Researcher: The target is a cupin domain-containing protein from Nocardia: MSDSSDTQDNEAGSPGPAPTGQGTRADFRIFTGEPVVDLMQIMDFPGYPEEVVNSIPPDEFARMAGGALTEVVFCQNDPDGYSLVKVSLAADVILPAHTHNVDCLYYVIAGRLHLGRRCLGPGAGFYVPRGARYGYRAGPDGVTVLEFRHATSFDIDVTDKRPSTWNDLREAARKHDGWPGFFETAGYRNTSIEPDH

The starting antibody Fv, numbered sequentially along each chain, is: VH: EVQLVESGGGLVQPGGSLRLSCAASGFISPQDYYHWVRQAPGKGLEWVARINNHSQIARYADSVKGRFTISADTSKNTAYLQMNSLRAEDTAVYYCAKSPFFILSNILPVWGQGTLVTVSS VL: DIQMTQSPSSLSASVGDRVTITCRASQDLSKNNRNYLAWYQQKPGKAPKLLIYWANRLFSGVPSRFSGSGSGTDFTLTISSLQPEDFATYYCQQAYSDPLTFGQGTKVEIK

A model of the two together, with the target as the first chain:
Amino acid sequence: MSDSSDTQDNEAGSPGPAPTGQGTRADFRIFTGEPVVDLMQIMDFPGYPEEVVNSIPPDEFARMAGGALTEVVFCQNDPDGYSLVKVSLAADVILPAHTHNVDCLYYVIAGRLHLGRRCLGPGAGFYVPRGARYGYRAGPDGVTVLEFRHATSFDIDVTDKRPSTWNDLREAARKHDGWPGFFETAGYRNTSIEPDH
Amino acid sequence: EVQLVESGGGLVQPGGSLRLSCAASGFISPQDYYHWVRQAPGKGLEWVARINNHSQIARYADSVKGRFTISADTSKNTAYLQMNSLRAEDTAVYYCAKSPFFILSNILPVWGQGTLVTVSS
Amino acid sequence: DIQMTQSPSSLSASVGDRVTITCRASQDLSKNNRNYLAWYQQKPGKAPKLLIYWANRLFSGVPSRFSGSGSGTDFTLTISSLQPEDFATYYCQQAYSDPLTFGQGTKVEIK
């Protein structure tokens, strides 16, 4: 794992890594919605079930991947700290059934999702305890969800082997041609912070 | 079909700078990674850097940290490698490669044809 | 850093021969029943081409005479019946963690 304090190219008076202070409690931070770490550096993802991978051509997987945008917008350095992930799913994307090894709290901030027979829009949310299987579908205009975890390292174990789930996701990707440009118009951004002056 | 075309290689003196470009065409997923991998004449492959196209979060090999900067311009589907303080041992063919965010993360199914960088007096 | 060691560094073979190349990682590359190991073929003056991913999965368009096996720290690339177009240099690569690292290569030459 690379040490972010190694580069000299960040020198121009910017705040470098804080001096180490054992026992400091002060960690008040404003965050802007810009990604702060790569999700794959904090999330253990061993891949999809073998039979799913074997049944879907790689080029179709590439188009399916165009339907999701994941951004870690806050993450503490403490292994027992908090993280906040903003997940945006494009129109009609299916999030296959999966589990996490930590508790997860979800809050919809834009668009809609279908969780079973329920439709959740902005201001609604749901809680998923560790080990519980869940999935959902984005509505026709997509969905953006905040994912809160009292953890800064966790997994995703995709357990959905149902052909119907994967065929529907493949059809959504084909119908939308991999959603080109969709996330360039996505809502919530980091421009909401204004200087006092 | 995704294709990558590198440019910007050439002859440069030690201590000099050079900027490489990697233009991508075809379907580009928003969170794919661009990589730079180099190969010195007659030698093996050495990974240099990667960047996530969306998050702009980058990683570097120890041999280039502080001297090289990878960047990506999402609007142009182009990645760059800014190389500063060049040394003779940086002489290599520089390949651009892409990897997907999820399924084949850190595996390189797509490569460009490379651009030669020669660092010599 | 994970060191990748290939053996042999070169070999000579005839068309039709069975060829094996080994790759050893300095640490276990497995996670959740997957081995994060890839194999590439490179011909002179050309970019590498992906052959095998996850140790044993054949990439799209790669001839079936290529196969991969092994787990943990020890991996093998096999060419079951060498063809004239297979004379090239072969590299293994660990995809387990940063920095990504390659073996030093194995050159396969015509006898």

Modeller: All structures and binding outcomes here are computational estimates, and none has been measured.

Researcher: Would heavy-chain methionine in place of Ser29, phenylalanine in place of Ile57 and leucine in place of Phe101, with phenylalanine in place of light-chain Tyr36, be expected to raise or lower binding?

Modeller: Raise it, most likely. Heavy-chain Met29 rests against target Ala62 and Ala65, which serine only grazed. Heavy-chain Phe57 still covers target Pro35 through Asp38 and adds Ala12, while heavy-chain Leu101 keeps target Met40 but loses Leu39. Light-chain Phe36 stays marginal. Extra nonpolar contact may help, but no single mutation can be credited. This variant becomes the template.

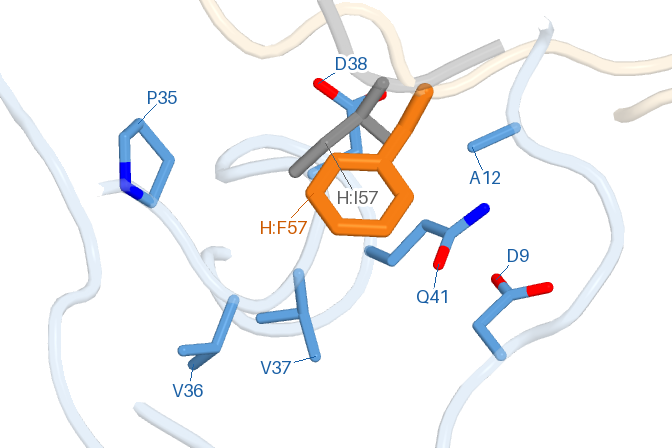
Phenylalanine in place of heavy-chain Ile57, with the old side chain gray, the new one orange, and target residues including Ala12 and Pro35 through Asp38 blue. Dashes in these pictures mark polar contacts in a single prediction; the discussion ignores those that don't recur across predictions.

Researcher: Do heavy-chain arginine in place of Phe57 and histidine in place of Arg59 favour or disfavour binding?

Modeller: They are predicted to disfavour it. Heavy-chain Arg57 hydrogen-bonds to the target backbone at Pro35 and Val36, but the aromatic packing goes, as does heavy-chain Arg59's salt bridge to target Glu11. The new bonds apparently don't compensate.

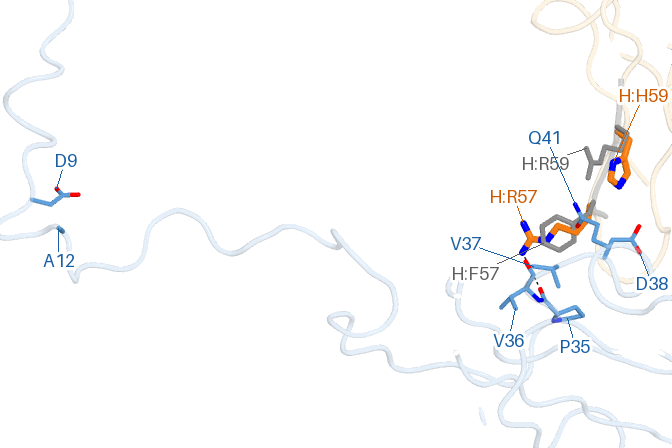
Arginine and histidine in place of heavy-chain Phe57 and Arg59, near target Pro35 through Asp38 and Gln41.

Researcher: In the model, do leucine in place of heavy-chain Ile103 and aspartate in place of light-chain Asn32 tighten or loosen the complex?

Modeller: Neither; predicted binding is about the same, so the template stays. The leucine keeps target Phe61 and adds Tyr48, while the aspartate brings a like charge near target Asp44. The effects may cancel.

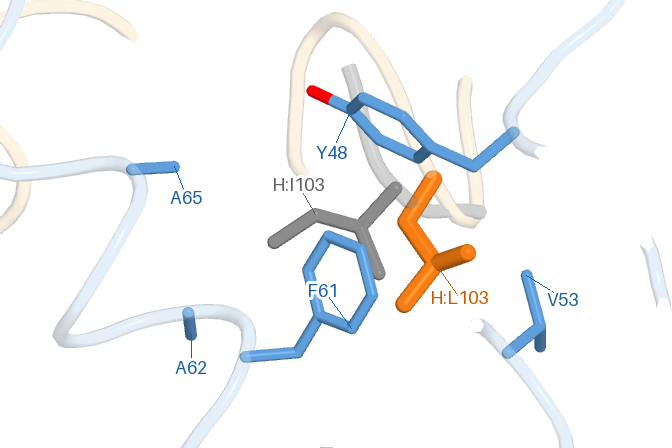
Leucine in place of heavy-chain Ile103, near target Tyr48 and Phe61.

Researcher: Do heavy-chain arginine in place of Ser55 and lysine in place of Arg59 hurt or help?

Modeller: They hurt predicted binding badly. Heavy-chain Arg55 loses serine's contact with target Pro35, and the lysine, though still positive, doesn't keep the bridge to target Glu11. The binder shifts, and a new bridge from heavy-chain Arg50 to target Asp38 seems insufficient.

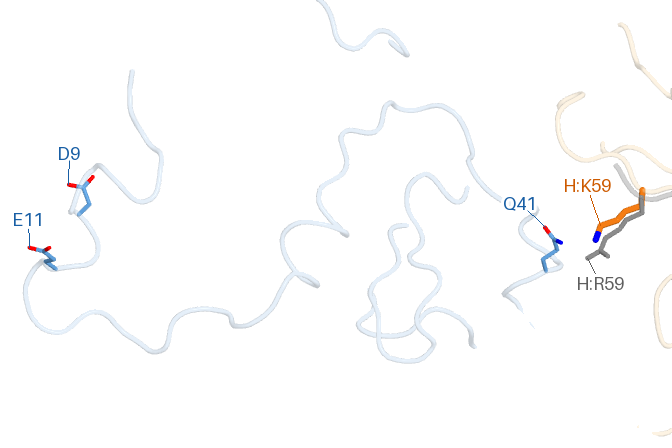
Lysine in place of heavy-chain Arg59, near target Glu11 and Gln41.

Researcher: How is the interaction altered by heavy-chain histidine in place of Asn52 and valine in place of Phe102, with light-chain lysine in place of Arg34 and phenylalanine in place of Ser60?

Modeller: The modelled interaction is diminished. Heavy-chain Phe102 lies against target Leu39, Met40, Met43 and Phe45, whereas the smaller valine reaches only Phe45 and Tyr48. The histidine loses a hydrogen bond to target Asp38, and the lysine loses those to the target backbone at Pro46 and Tyr48. These losses probably outweigh light-chain Phe60's new contact with target Pro57 and Pro58.

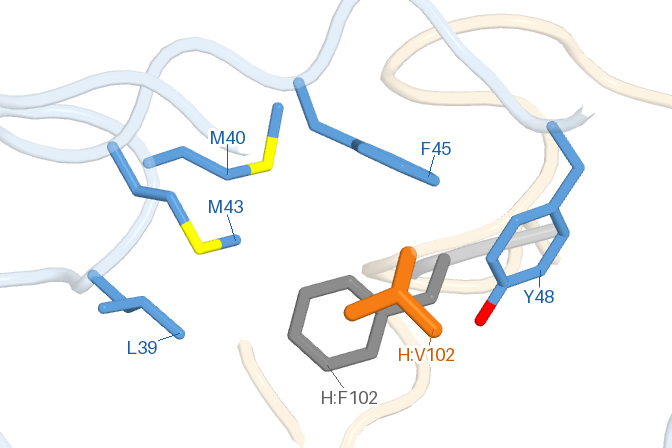
Valine in place of heavy-chain Phe102, near target Leu39, Met40, Met43 and Phe45.

Researcher: How does a variant with aspartate in place of heavy-chain Ser105 and histidine in place of light-chain Asn32 compare with the template?

Modeller: It probably outperforms it, by the predictions. The aspartate settles against target Met40, and the histidine keeps target Pro46 while hydrogen-bonding to Asp44, plausibly a good pairing of donor and carboxylate. At target Asp38, a salt bridge from heavy-chain Arg50 replaces heavy-chain Asn52's hydrogen bond. Both mutations join the template.

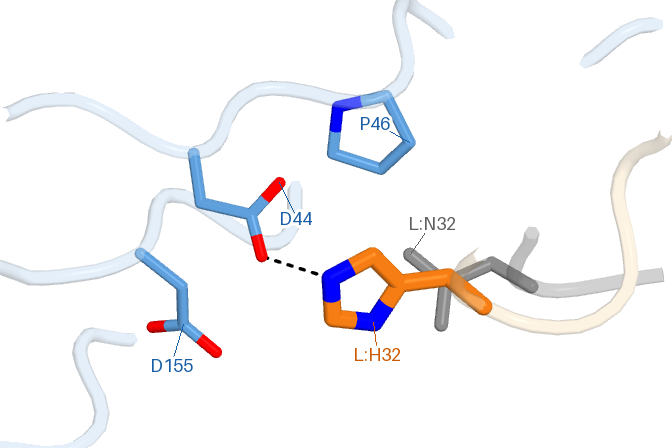
Histidine in place of light-chain Asn32, near target Asp44 and Pro46.

Researcher: Would heavy-chain methionine in place of His54, asparagine in place of Ala58, histidine in place of Arg59 and methionine in place of Asn106 raise or lower expected binding?

Modeller: Lower it sharply, most likely. Heavy-chain His54 sits against target Leu69 and hydrogen-bonds to Glu71; methionine cannot donate that bond and moves to target Phe183. This may be the main cost, though the binder also shifts. Heavy-chain His59 bonds to target Asp38, heavy-chain Met106 meets target Met40, and the asparagine finds no lasting partner.

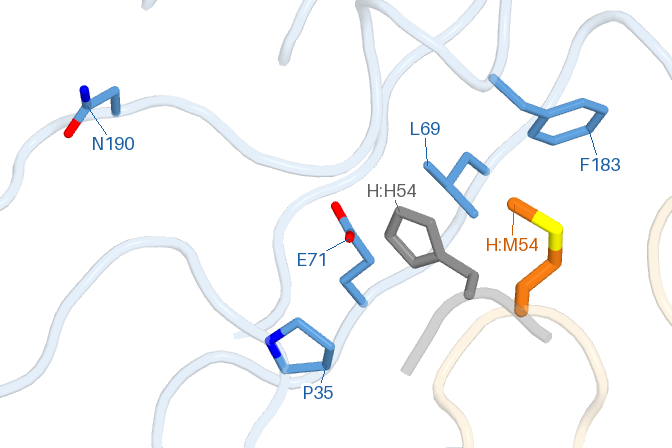
Methionine in place of heavy-chain His54, near target Leu69, Glu71 and Phe183.

Researcher: Do isoleucine in place of heavy-chain Asn52 and phenylalanine in place of light-chain Ser60 favour or disfavour binding?

Modeller: They disfavour it in the model. The isoleucine only brushes target Asp38, as asparagine did, and the phenylalanine adds target Pro57 to Pro58, so local contacts don't explain the drop. Elsewhere, some packing against target Asp38, Met40 and Ala65 is lost.

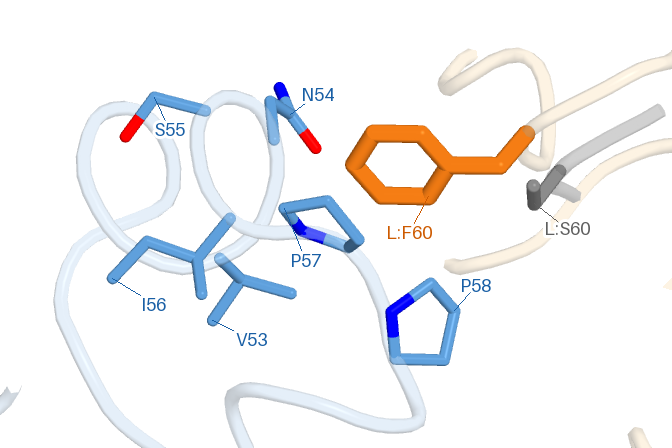
Phenylalanine in place of light-chain Ser60, near target Pro57 and Pro58.

Researcher: Do heavy-chain tyrosine in place of His54 and isoleucine in place of Phe57 tighten or loosen the complex?

Modeller: They loosen the modelled complex. The tyrosine keeps the bond to target Glu71 and adds Arg189, while the isoleucine loses target Asn10. Reduced reach at heavy-chain position 57 or extra bulk at 54 could be responsible.

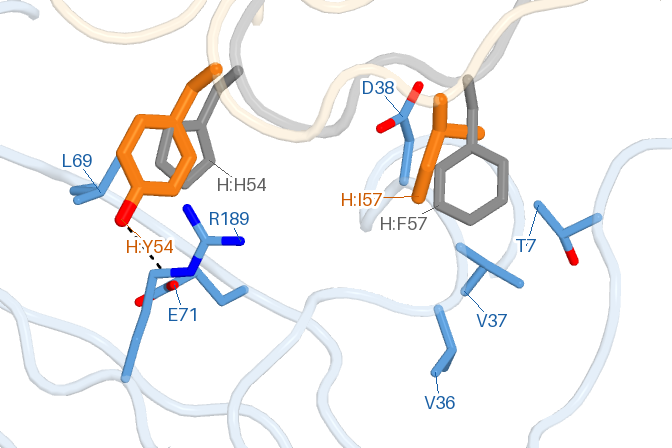
Tyrosine and isoleucine in place of heavy-chain His54 and Phe57, near target Val36 through Asp38, Glu71 and Arg189.

Researcher: Does tryptophan in place of each of heavy-chain Gln31, Ser55 and Ile103, with asparagine in place of light-chain His32, hurt or help?

Modeller: It is predicted to hurt greatly. Every tryptophan finds target surface, but the binder shifts, losing heavy-chain Gln31's hydrogen bond to the backbone of target Thr70 and light-chain His32's to target Asp44. Bulk seems a poor substitute for these polar contacts.

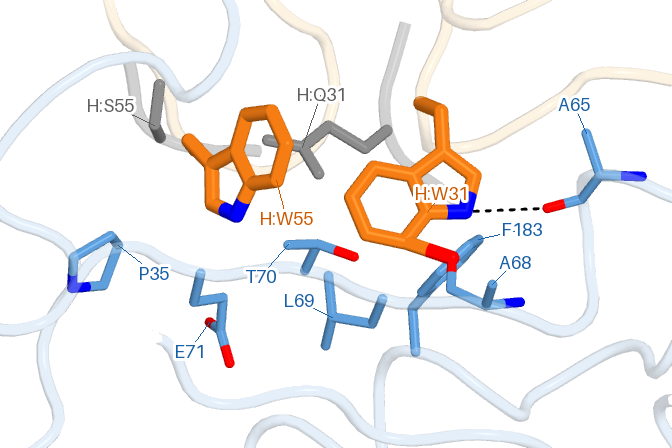
Tryptophans in place of heavy-chain Gln31 and Ser55, near target Pro35, Leu69, Thr70 and Phe183.

Researcher: How do heavy-chain asparagine in place of Tyr33 and serine in place of Arg50 alter the interaction?

Modeller: The computed interaction is greatly diminished. Both original residues hold target Asp38, tyrosine by a hydrogen bond and arginine by a salt bridge. Neither shorter replacement keeps hold of the target, which suggests that this carboxylate is an anchor.

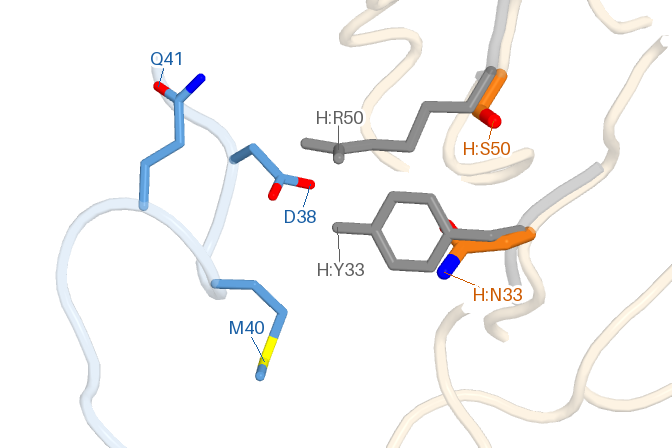
Asparagine and serine in place of heavy-chain Tyr33 and Arg50, near target Asp38 and Met40.

Researcher: How does a variant with heavy-chain aspartate in place of Asn52 and phenylalanine in place of His54 compare with the template?

Modeller: It is expected to underperform by a wide margin. The aspartate sits near target Asp38, where repulsion is likely. The phenylalanine still lies against target Leu69 and Glu71 but cannot form histidine's hydrogen bond.

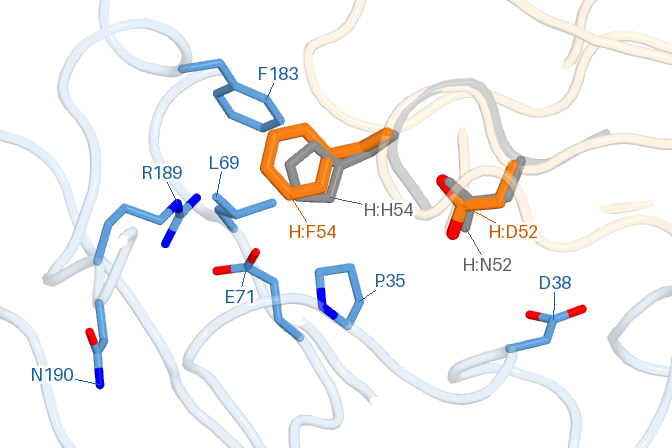
Aspartate and phenylalanine in place of heavy-chain Asn52 and His54, near target Asp38, Leu69 and Glu71.

Researcher: Would leucine in place of heavy-chain Gln31 and valine in place of light-chain Tyr53 raise or lower predicted binding?

Modeller: Lower it steeply, most likely. The leucine only skims target Leu69 and loses the bond to Thr70's backbone. The valine, in the framework, loses tyrosine's bond to target Asn54 and makes no stable contact. Either loss could matter.

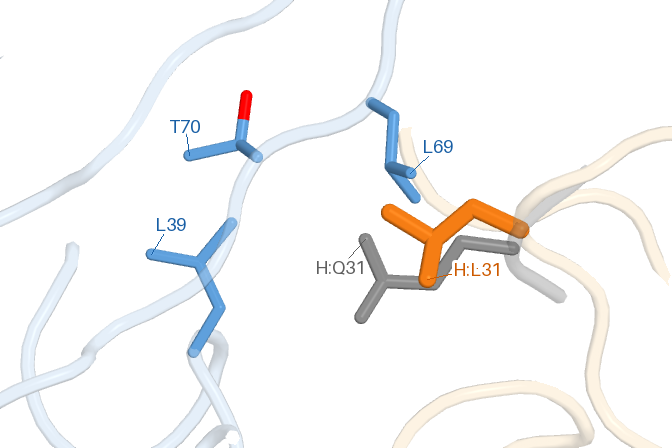
Leucine in place of heavy-chain Gln31, near target Leu69 and Thr70.

Researcher: Do light-chain arginine in place of His32 and phenylalanine in place of Tyr53 favour or disfavour binding?

Modeller: They are predicted to do neither, so the template stays. The arginine trades the bond to target Asp44 for salt bridges to Asp155 and Asp157. The phenylalanine trades the bond to target Asn54 for contact with Val53. Both bonds therefore look replaceable when other contacts compensate.

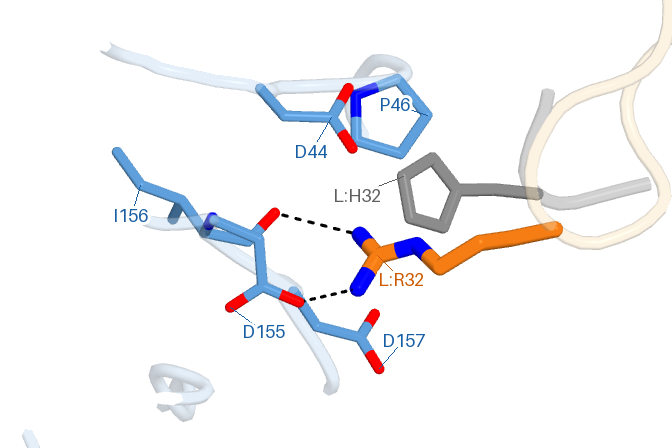
Arginine in place of light-chain His32, near target Asp44, Asp155 and Asp157.

Researcher: Do tryptophans in place of heavy-chain Tyr33 and Phe102 tighten or loosen the complex?

Modeller: They loosen it in the model. Heavy-chain Trp33 keeps target Met40 but loses Asp38. Heavy-chain Trp102 gives up close contact with target Leu39, Met43 and Phe45, merely grazing Phe45 and Tyr48, perhaps because it is too large.

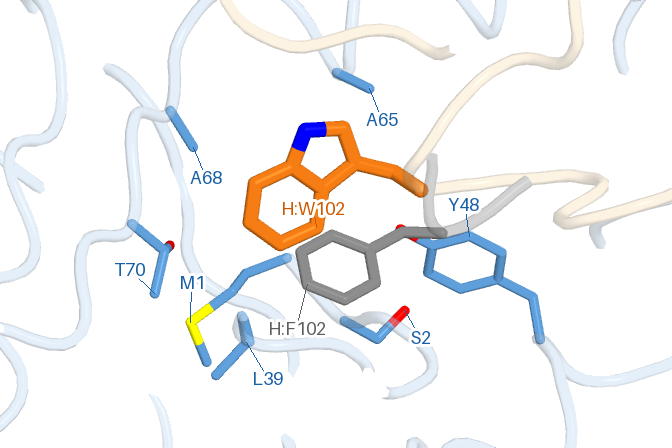
Tryptophan in place of heavy-chain Phe102, with target Leu39, Tyr48 and Ala65.

Researcher: Do heavy-chain phenylalanine in place of Tyr33, tyrosines in place of Asn52 and Ser55, and asparagine in place of Asp105 hurt or help?

Modeller: They hurt predicted binding. The phenylalanine preserves packing but lacks the hydroxyl that bonds to target Asp38. Heavy-chain Tyr52 meets that aspartate, heavy-chain Tyr55 bonds to target Glu71, and the asparagine bonds to target Phe45's backbone. The missing hydroxyl is a plausible cause, though not tested alone.

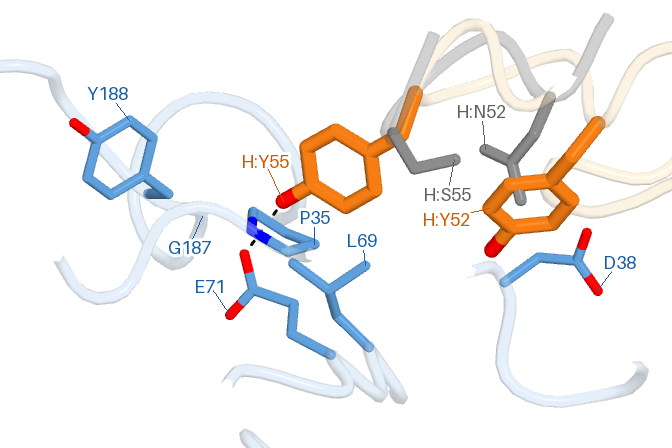
Tyrosines in place of heavy-chain Asn52 and Ser55, near target Pro35, Asp38 and Glu71.

Researcher: How does a variant with heavy-chain glycine in place of Gln56 and tyrosine in place of Pro100 compare with the template?

Modeller: It probably outperforms it, according to the model. Where proline had no lasting contact, the tyrosine in CDR-H3 lies along target Pro58, Asp59 and Ala62 and hydrogen-bonds to Asp59. The glycine gives up only a glancing contact with target Ala12, and heavy-chain Asn52 regains its bond to target Asp38. The tyrosine is the likelier contributor, though their effects aren't separated. Both mutations are kept.

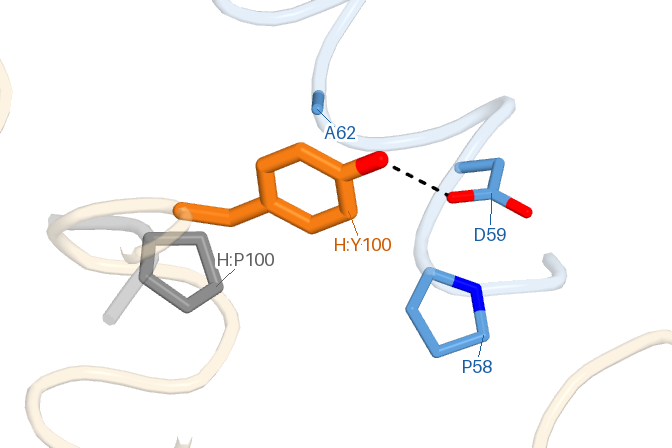
Tyrosine in place of heavy-chain Pro100, near target Pro58, Asp59 and Ala62.

Researcher: Which design is best overall?

Modeller: That variant, predicted to bind far better than the starting design: VH: EVQLVESGGGLVQPGGSLRLSCAASGFIMPQDYYHWVRQAPGKGLEWVARINNHSGFARYADSVKGRFTISADTSKNTAYLQMNSLRAEDTAVYYCAKSYLFILDNILPVWGQGTLVTVSS VL: DIQMTQSPSSLSASVGDRVTITCRASQDLSKHNRNFLAWYQQKPGKAPKLLIYWANRLFSGVPSRFSGSGSGTDFTLTISSLQPEDFATYYCQQAYSDPLTFGQGTKVEIK

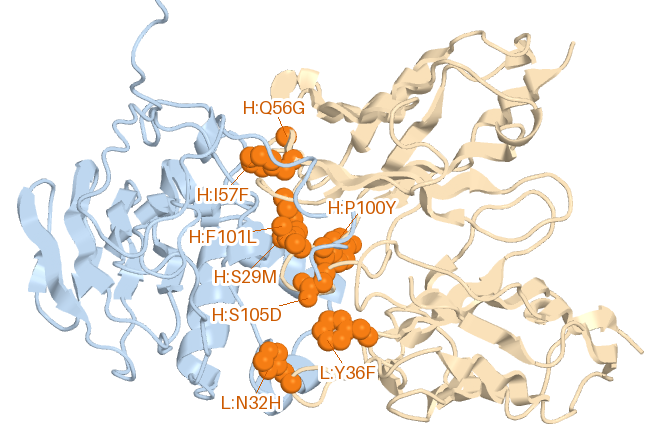
The whole final complex, with the target pale blue, the binder pale orange and side chains that differ from the start as orange spheres.

Researcher: What does this target want from a binder?

Modeller: The predictions favour hydrogen-bond donors facing its acidic residues: heavy-chain Tyr33 and Asn52 at target Asp38, heavy-chain His54 at target Glu71, heavy-chain Tyr100 at target Asp59, and light-chain His32 at target Asp44. Heavy-chain Gln31 supplies a polar partner for target Thr70's backbone.

They also favour well-sized nonpolar side chains: heavy-chain Phe102 against target Leu39, Met40, Met43 and Phe45, heavy-chain Ile103 against target Phe61, heavy-chain Met29 against target Ala62, and phenylalanine at heavy-chain position 57.

Because the mutations come in groups, individual preferences remain inferences. On the heavy chain, the predictions argue against removing those donors, placing negative charge beside target Asp38, enlarging Ser55, replacing Arg59, or making Phe102 much smaller or larger.